Interviewer: The target is a DUF7716 domain-containing protein from Burkholderiales, possibly one domain of it: MKTYRSVQDLLDELDSLDWDSALFVDHRAWMADPWHAEILLLEGDDELEDVAPGTHLPKIAKSRNMRQLFDMQTFRGIVEFERRRNSTASLADIVFAVNYYREMDDFYDPQD

The starting binder is a nanobody, numbered sequentially rather than by an antibody scheme: QVQLVETGGGLVQAGGSLRLSCAASGSTFSIKFTGWFRQAPGKEREFVATIFKSVDISYYADSVKGRFTISRDNGKNMVYLQMHSLKPEDTAIYYCAAKVGREETGLGGYNYWGQGTQVTVSS

Predicted structure:
């Protein structure tokens, strides 16, 4: 289990994180200020499968009023896709791409 | 419902190459990732590689990086695993699996599985 105090701190470690991890946030905190919203990282079967009864939500995420933001495979894909299309992508560009995928269930690609 | 069928397994000498194929059918539009997992006798199933359906972005287990390449042909609903520089420790049943949602349930959220294909690497 790991906690990030900012999306920048998460991005600084992104390439070292396990493939079968997932990111959790308080939805309201993320929508209000994604740059400073606390991000909970849960890793592996031990943490991800310890779910609240009748749900797929890990108990530790539920106790913090958090929901899954993304699985790590999807989150890395969003970041990589944005960086491939914009080699100078800012933190704001990354946050936009993440929120776009969250809303549209697809990558942000203005060339479409 | 997604159905997956693996082909291309077999016996190969160490240092050799093999290409696995995974044919997807059913509700293939719903697939977000298609990946390969493997299971050696007496071991847990482990991740090998995965690729997004919608973009050419892929991930690999450290043990296969530089030796294996995952690829896709969406027009044929096919995903491939090209394996080079095979080692005896690559011997396993290889499974194709699909992830259709964002939920992280089961093994990394992969809920649809093929029957598996045997790969045996002799020394």
């Amino acid at each position: 289990m790991k906690t990030y105090r900012s999306v920048q701190d998460l991005l600084d470690e992104l390439d070292s994180l396990d493939w079968d991890s997932a990111l959790f946030v308080d939805h309201r905190a993320w929508m209000a200020d994604p740059w400073h919203a606390e991000i909970l990282l849960l890793e592996g079967d031990d943490e991800l499968e310890d779910v609240a009864p009748g749900t797929h939500l890990p108990k530790i995420a539920k106790s913090r009023n958090m929901r899954q933001l993304f699985d790590m495979q999807t989150f890395r894909g969003i970041v990589e896709f944005e960086r491939r299309r914009n080699s100078t992508a800012s933190l704001a560009d990354i946050v936009f791409a993440v929120n776009y995928y969250r809303e549209m269930d697809d990558f942000y690609d203005p060339q479409d | 419902q997604v159905q997956l069928v693996e082909t291309g397994g077999g016996l190969v000498q160490a240092g050799g190459s093999l290409r696995l194929s995974c044919a997807a059918s059913g509700s293939t539009f719903s697939i977000k990732f298609t990946g390969w997992f493997r299971q050696a006798p007496g071991k847990e199933r482990e991740f090998v590689a995965t690729i997004f359906k919608s973009v050419d972005i892929s991930y690999y287990a450290d043990s296969v990086k530089g030796r294996f390449t995952i690829s896709r042909d969406n027009g044929k609903n096919m995903v491939y695993l090209q394996m080079h520089s095979l080692k005896p420790e690559d011997t396993a049943i290889y499974y194709c699996a699909a992830k259709v949602g964002r939920e992280e349930t089961g093994l990394g959220g992969y809920n649809y599985w093929g029957q598996g294909t045997q790969v045996t690497v002799s020394s």

Where does it sit?

Designer: Mainly against the target's helical stretch from Gln73 to Arg84, with Trp19, Asp71, Asp105 and Phe107 also involved. All structures and outcomes here come from computation, not measurement. Each candidate is compared with the reference, the best design so far.

Interviewer: Take Gly106 to Ala, in CDR3. The glycine's backbone hydrogen-bonds to target Glu49.

Designer: The prediction is essentially unchanged, so the starting design remains the reference. Alanine only grazes target Asp45 and Glu49. Binder residues 107 and 108 gain backbone hydrogen bonds, which may offset the lost one.

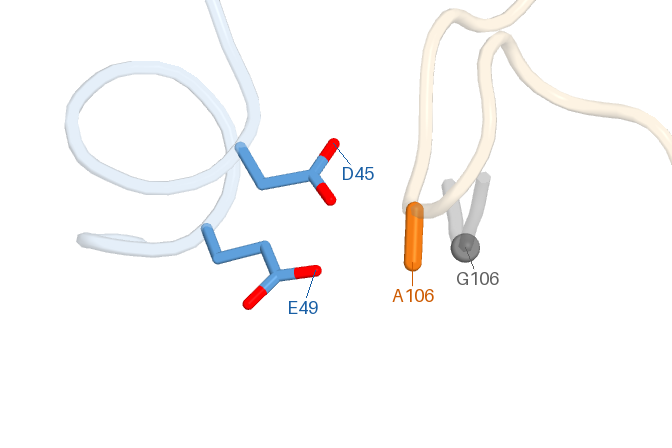
Gly106 to Ala near target Asp45 and Glu49, with the old side chain gray, the new one orange and target residues blue. The close-ups each come from a single predicted structure, whose polar contacts are dashed; the text counts only contacts that most of the models share.

Interviewer: What about Val55 to Tyr, in CDR2? The valine rests against target Phe81 and Phe107.

Designer: The modelled interaction gets much weaker, and no reliable pose emerges. Tyrosine may be too large for a spot that suits a compact hydrophobic group.

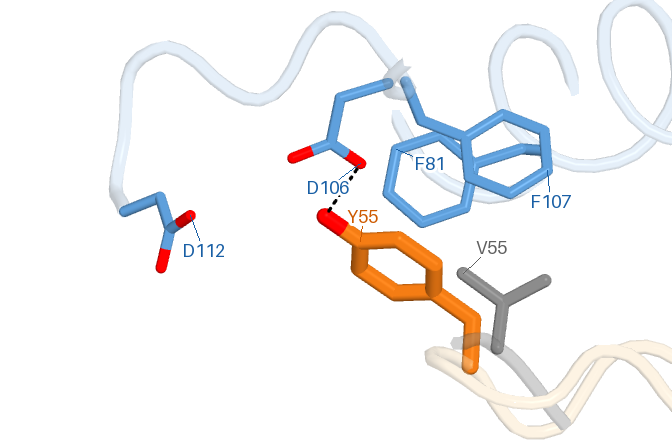
Val55 to Tyr, with target Phe81, Asp106 and Phe107.

Interviewer: Suppose Ser54 to Pro comes with Gly108 to Gln. The serine brushes target Phe107, and the glycine brushes target Trp19 and Gln73.

Designer: That candidate scores far below the reference and cannot be placed with confidence. Proline restricts the backbone and glutamine adds bulk where there was none, so either could disturb its loop.

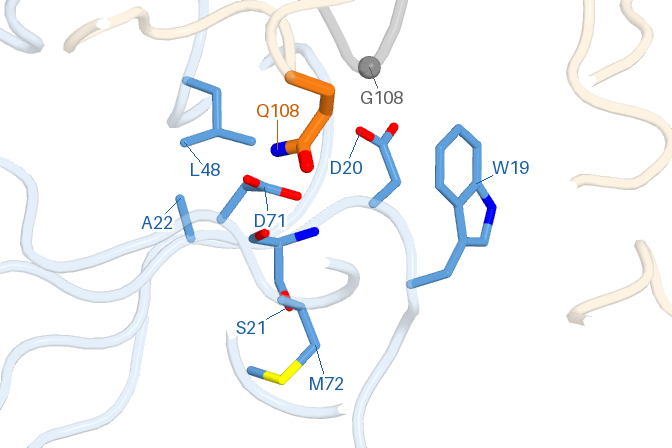
Gly108 to Gln, with target Trp19, Leu48 and Asp71.

Interviewer: And Phe52 to Gln with Val55 to Trp? In CDR2, the phenylalanine lies against target Thr74, Gly77 and Phe107, and the valine against target Phe81 and Phe107.

Designer: The pair underperforms badly in silico, with no dependable pose. Losing a ring at 52 and crowding 55 are both plausible causes, and I cannot separate them.

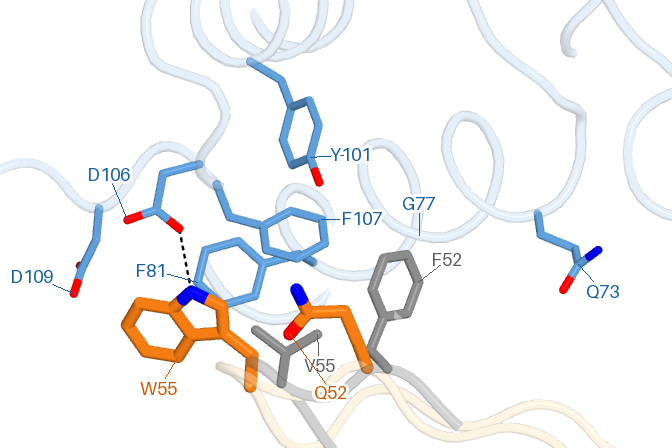
Phe52 to Gln and Val55 to Trp, with target Gly77, Phe81 and Phe107.

Interviewer: What does Gly106 to Tyr do, replacing the glycine whose backbone bonds to target Glu49?

Designer: It comes out ahead in the prediction and becomes the reference. The tyrosine itself makes no consistent contact. Binder Lys32 and Tyr59 gain hydrogen bonds to the backbone of target Asp105 and Arg76, respectively, while binder Arg102 loses its bond to target Gln68. The benefit may be indirect, but the contacts do not settle it.

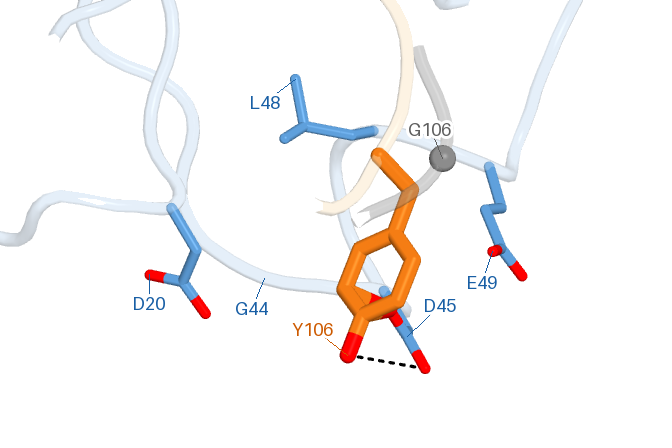
Gly106 to Tyr near target Asp45, Leu48 and Glu49, with the old binder laid onto the new pose.

Interviewer: Consider Phe33 to Arg in CDR1, with Thr105 to Val in CDR3. The phenylalanine leans on target Gln73, the threonine on target His56.

Designer: The modelled interaction gets stronger, and both mutations join Tyr106 in the reference. Arg33 still lies against target Gln73, hydrogen-bonds to it and to Thr74, and forms a salt bridge with Asp71. Val105 only skims target Gln68, and binder Ser54 gains a hydrogen bond to target Asp106. Arginine seems well matched to that acidic, polar patch, though neither mutation is tried alone.

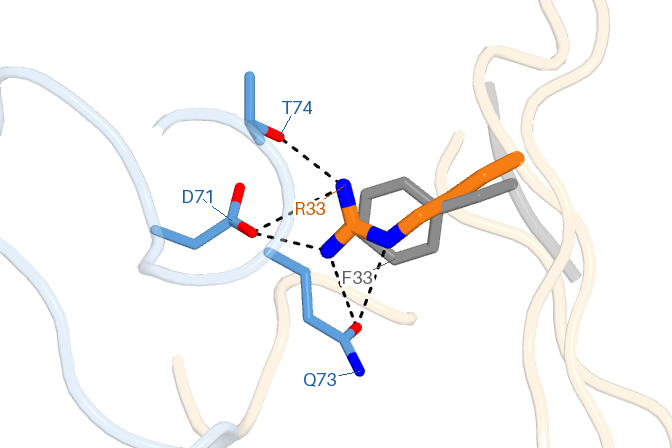
Phe33 to Arg, with target Asp71, Gln73 and Thr74.

Interviewer: How about Phe52 to Val with Tyr59 to Phe? Phe52 covers target Thr74, Gly77 and Phe107. Tyr59, also in CDR2, rests on target Arg76 and hydrogen-bonds to Glu80 and the backbone of Arg76 and Gly77.

Designer: This one scores below the reference. Val52 reaches only target Phe107, while Phe59 lies against target Arg76 and Gly77 but has no hydroxyl for hydrogen bonding. Either loss could matter, despite a new salt bridge from binder Lys99 to target Asp71.

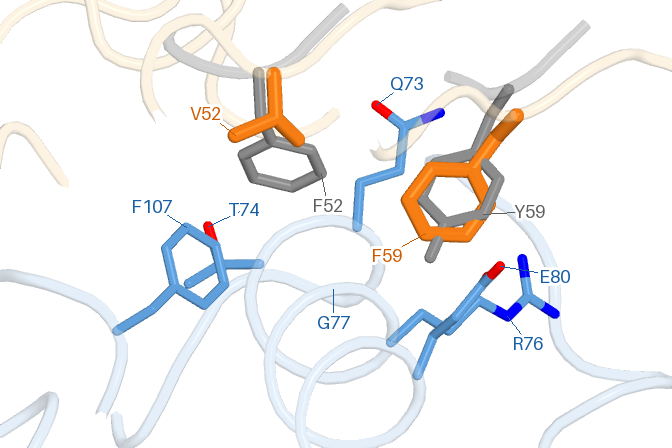
Phe52 to Val and Tyr59 to Phe, with target Thr74, Arg76, Gly77, Glu80 and Phe107.

Interviewer: And Tyr106 to Ser? In the current reference, the tyrosine touches target His56.

Designer: The two come out level in the prediction, so tyrosine stays. Serine has no lasting contact, which suggests that the ring's contact contributes little.

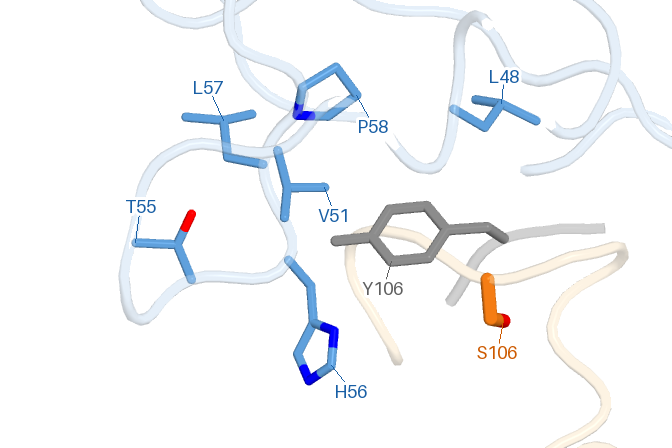
Tyr106 to Ser, with target Leu48, Thr55 and His56.

Interviewer: Phe52 to Tyr adds a hydroxyl to the ring facing target Thr74, Gly77 and Phe107. What happens?

Designer: The modelled interaction gets weaker. Tyr52 hydrogen-bonds to the backbone of target Gln73 and keeps Gly77 and Phe107, but loses Thr74. Binder Tyr59 also loses its bond to target Gly77, so accommodating the hydroxyl may disturb a close fit.

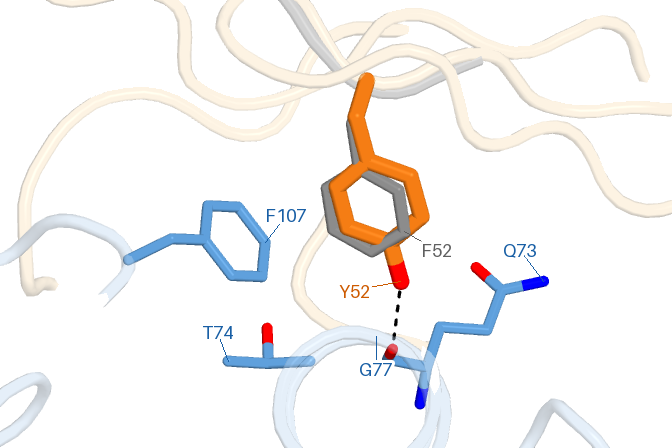
Phe52 to Tyr, with target Gln73, Thr74, Gly77 and Phe107.

Interviewer: What about Leu107 to Arg, in CDR3? The leucine has only glancing contact with target Trp19, Asp45, Leu48 and Glu49.

Designer: It scores about the same and is not kept. Arginine forms a salt bridge with target Asp45, but such a pair may gain little if it is exposed to water.

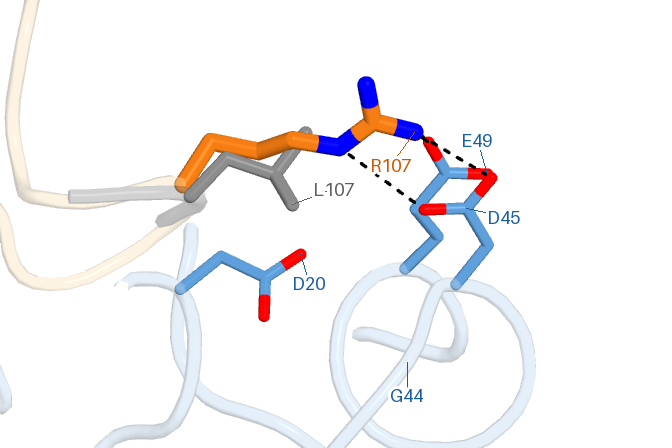
Leu107 to Arg, with target Asp20, Asp45 and Glu49.

Interviewer: And Tyr106 to Ile, replacing the ring beside target His56?

Designer: There is no real difference in silico, and the reference stands. Isoleucine settles against target Glu49, while binder Lys99 and Arg102 gain bonds to target Asp71 and Gln68. This loop seems to have several comparable arrangements.

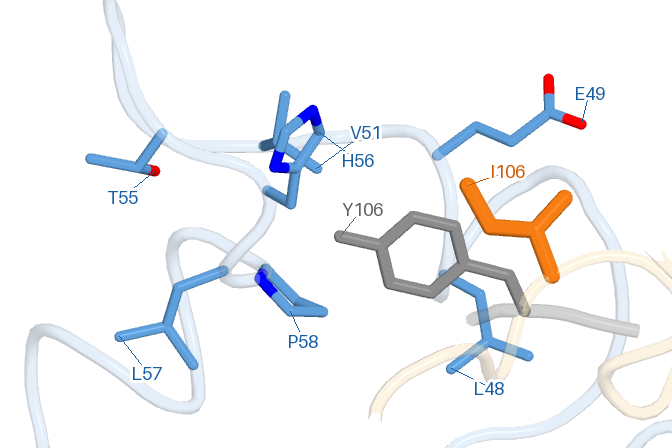
Tyr106 to Ile, with target Leu48, Glu49 and His56.

Interviewer: Take Tyr59 to Trp with Tyr110 to Phe. Tyr59 bonds to target Arg76, Gly77 and Glu80. Tyr110, in CDR3, touches and hydrogen-bonds to target Gln73.

Designer: The candidate comes out behind in the prediction. Trp59 spreads over target Gln73, Arg76 and Gly77 and still bonds to Glu80, but the backbone bonds disappear. Phe110 touches target Gln73 without a hydrogen bond, though binder Thr50 gains one. Either missing hydroxyl might explain the decline.

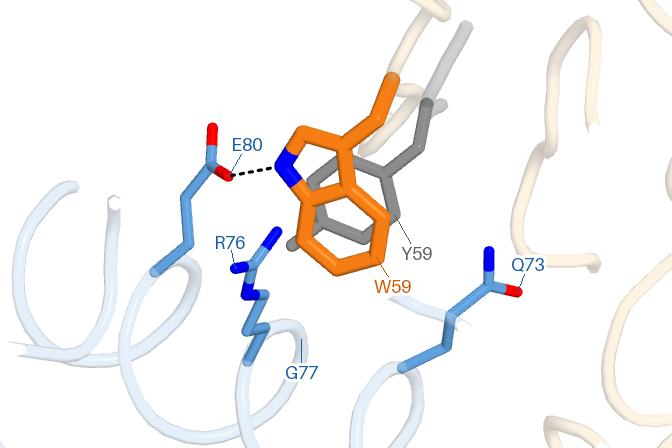
Tyr59 to Trp, with target Gln73, Arg76, Gly77 and Glu80.

Interviewer: What does Thr50 to Leu do? This CDR2 threonine only just reaches target Gln73.

Designer: It underperforms in silico. Leucine presses against target Trp19 and Gln73, but binder Phe37 loses its contact with Trp19, and binder Ile57 and Tyr59 lose theirs with target Gly77. The extra bulk probably displaces useful neighbors.

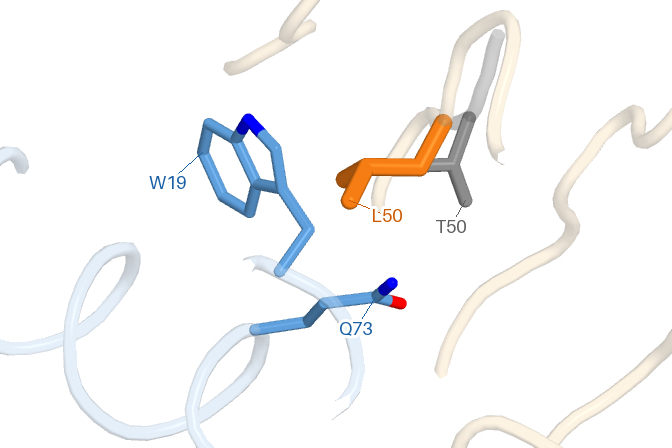
Thr50 to Leu, with target Trp19 and Gln73.

Interviewer: And Phe52 to Trp, at the spot against target Thr74, Gly77 and Phe107?

Designer: Tryptophan scores below the reference. It touches the same residues, but binder Ser54 loses its bond to target Asp106, and binder Ile57 comes off target Gly77. As with tyrosine, a larger side chain seems to unsettle the surrounding fit.

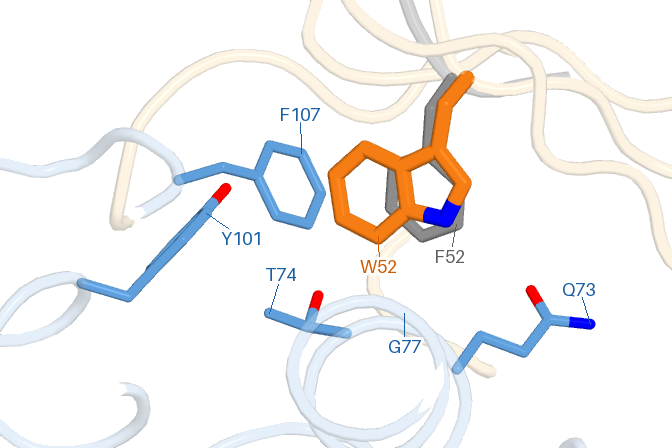
Phe52 to Trp, with target Thr74, Gly77 and Phe107.

Interviewer: Consider Asp56 to Asn with Tyr110 to Arg. The CDR2 aspartate's backbone bonds to target Arg84, and the tyrosine touches and bonds to target Gln73.

Designer: The modelled interaction gets weaker, and the pose moves. Asn56 keeps the backbone bond, but Arg110 leaves target Gln73 and only brushes His56. Binder Phe37 also loses target Trp19. Removing the tyrosine may be the cause, but so may removing a negative charge near target Arg84.

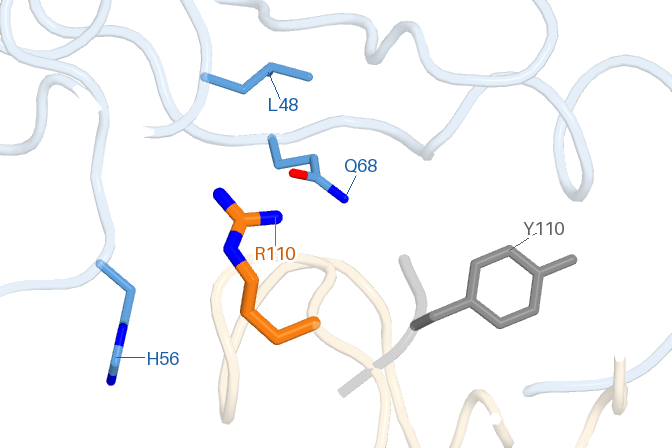
Tyr110 to Arg, with target Leu48, His56 and Gln68, and the old binder laid onto the new pose.

Interviewer: What about Ser30 to Arg with Tyr106 to Ala? The CDR1 serine has no regular target contact, and the tyrosine touches target His56.

Designer: The prediction hardly moves, and neither mutation is kept. Neither new side chain holds a contact, consistent with both positions lying outside the core interface.

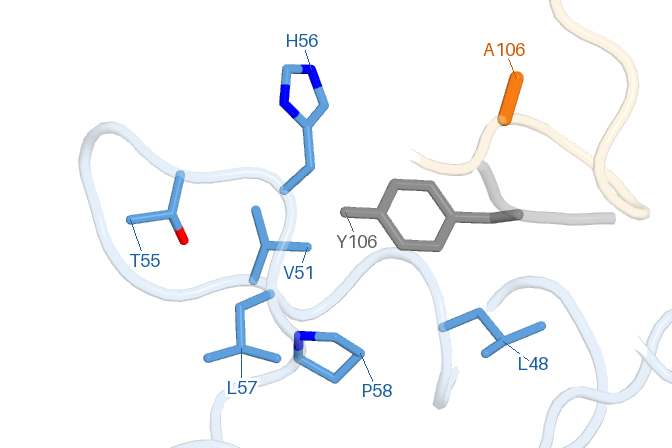
Tyr106 to Ala, with target Leu48, Thr55 and His56.

Interviewer: Which design is best overall?

Designer: The one carrying Phe33 to Arg, Thr105 to Val and Gly106 to Tyr. It scores far above the start, with a confidently predicted interface: QVQLVETGGGLVQAGGSLRLSCAASGSTFSIKRTGWFRQAPGKEREFVATIFKSVDISYYADSVKGRFTISRDNGKNMVYLQMHSLKPEDTAIYYCAAKVGREEVYLGGYNYWGQGTQVTVSS

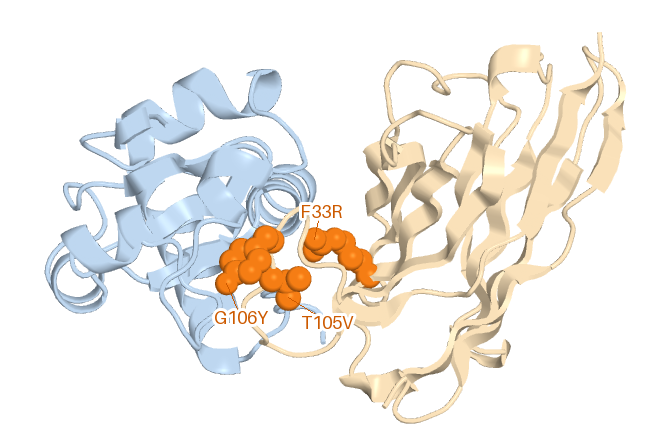
The whole final complex, with the target pale blue, the binder pale orange and side chains that differ from the start as orange spheres.

Interviewer: So what does this target want from a binder?

Designer: The predictions favor a closely fitted hydrophobic CDR2: Phe52, compact Val55 and Ile57 over target Gly77, Phe81 and Phe107. Framework Phe37 and Phe47 cover target Trp19. Around these, they favor binder Lys32 and Arg33 facing target Asp105 and Asp71, and hydrogen-bonding tyrosines at 59 and 110, although the mutations at 33, 59 and 110 are only tried in pairs. Binder position 106 accepts several replacements for tyrosine, and an added salt bridge at 107 brings no predicted gain. The predictions argue against extra bulk at 50, 52 or 55, and against combining proline at 54 with glutamine at 108.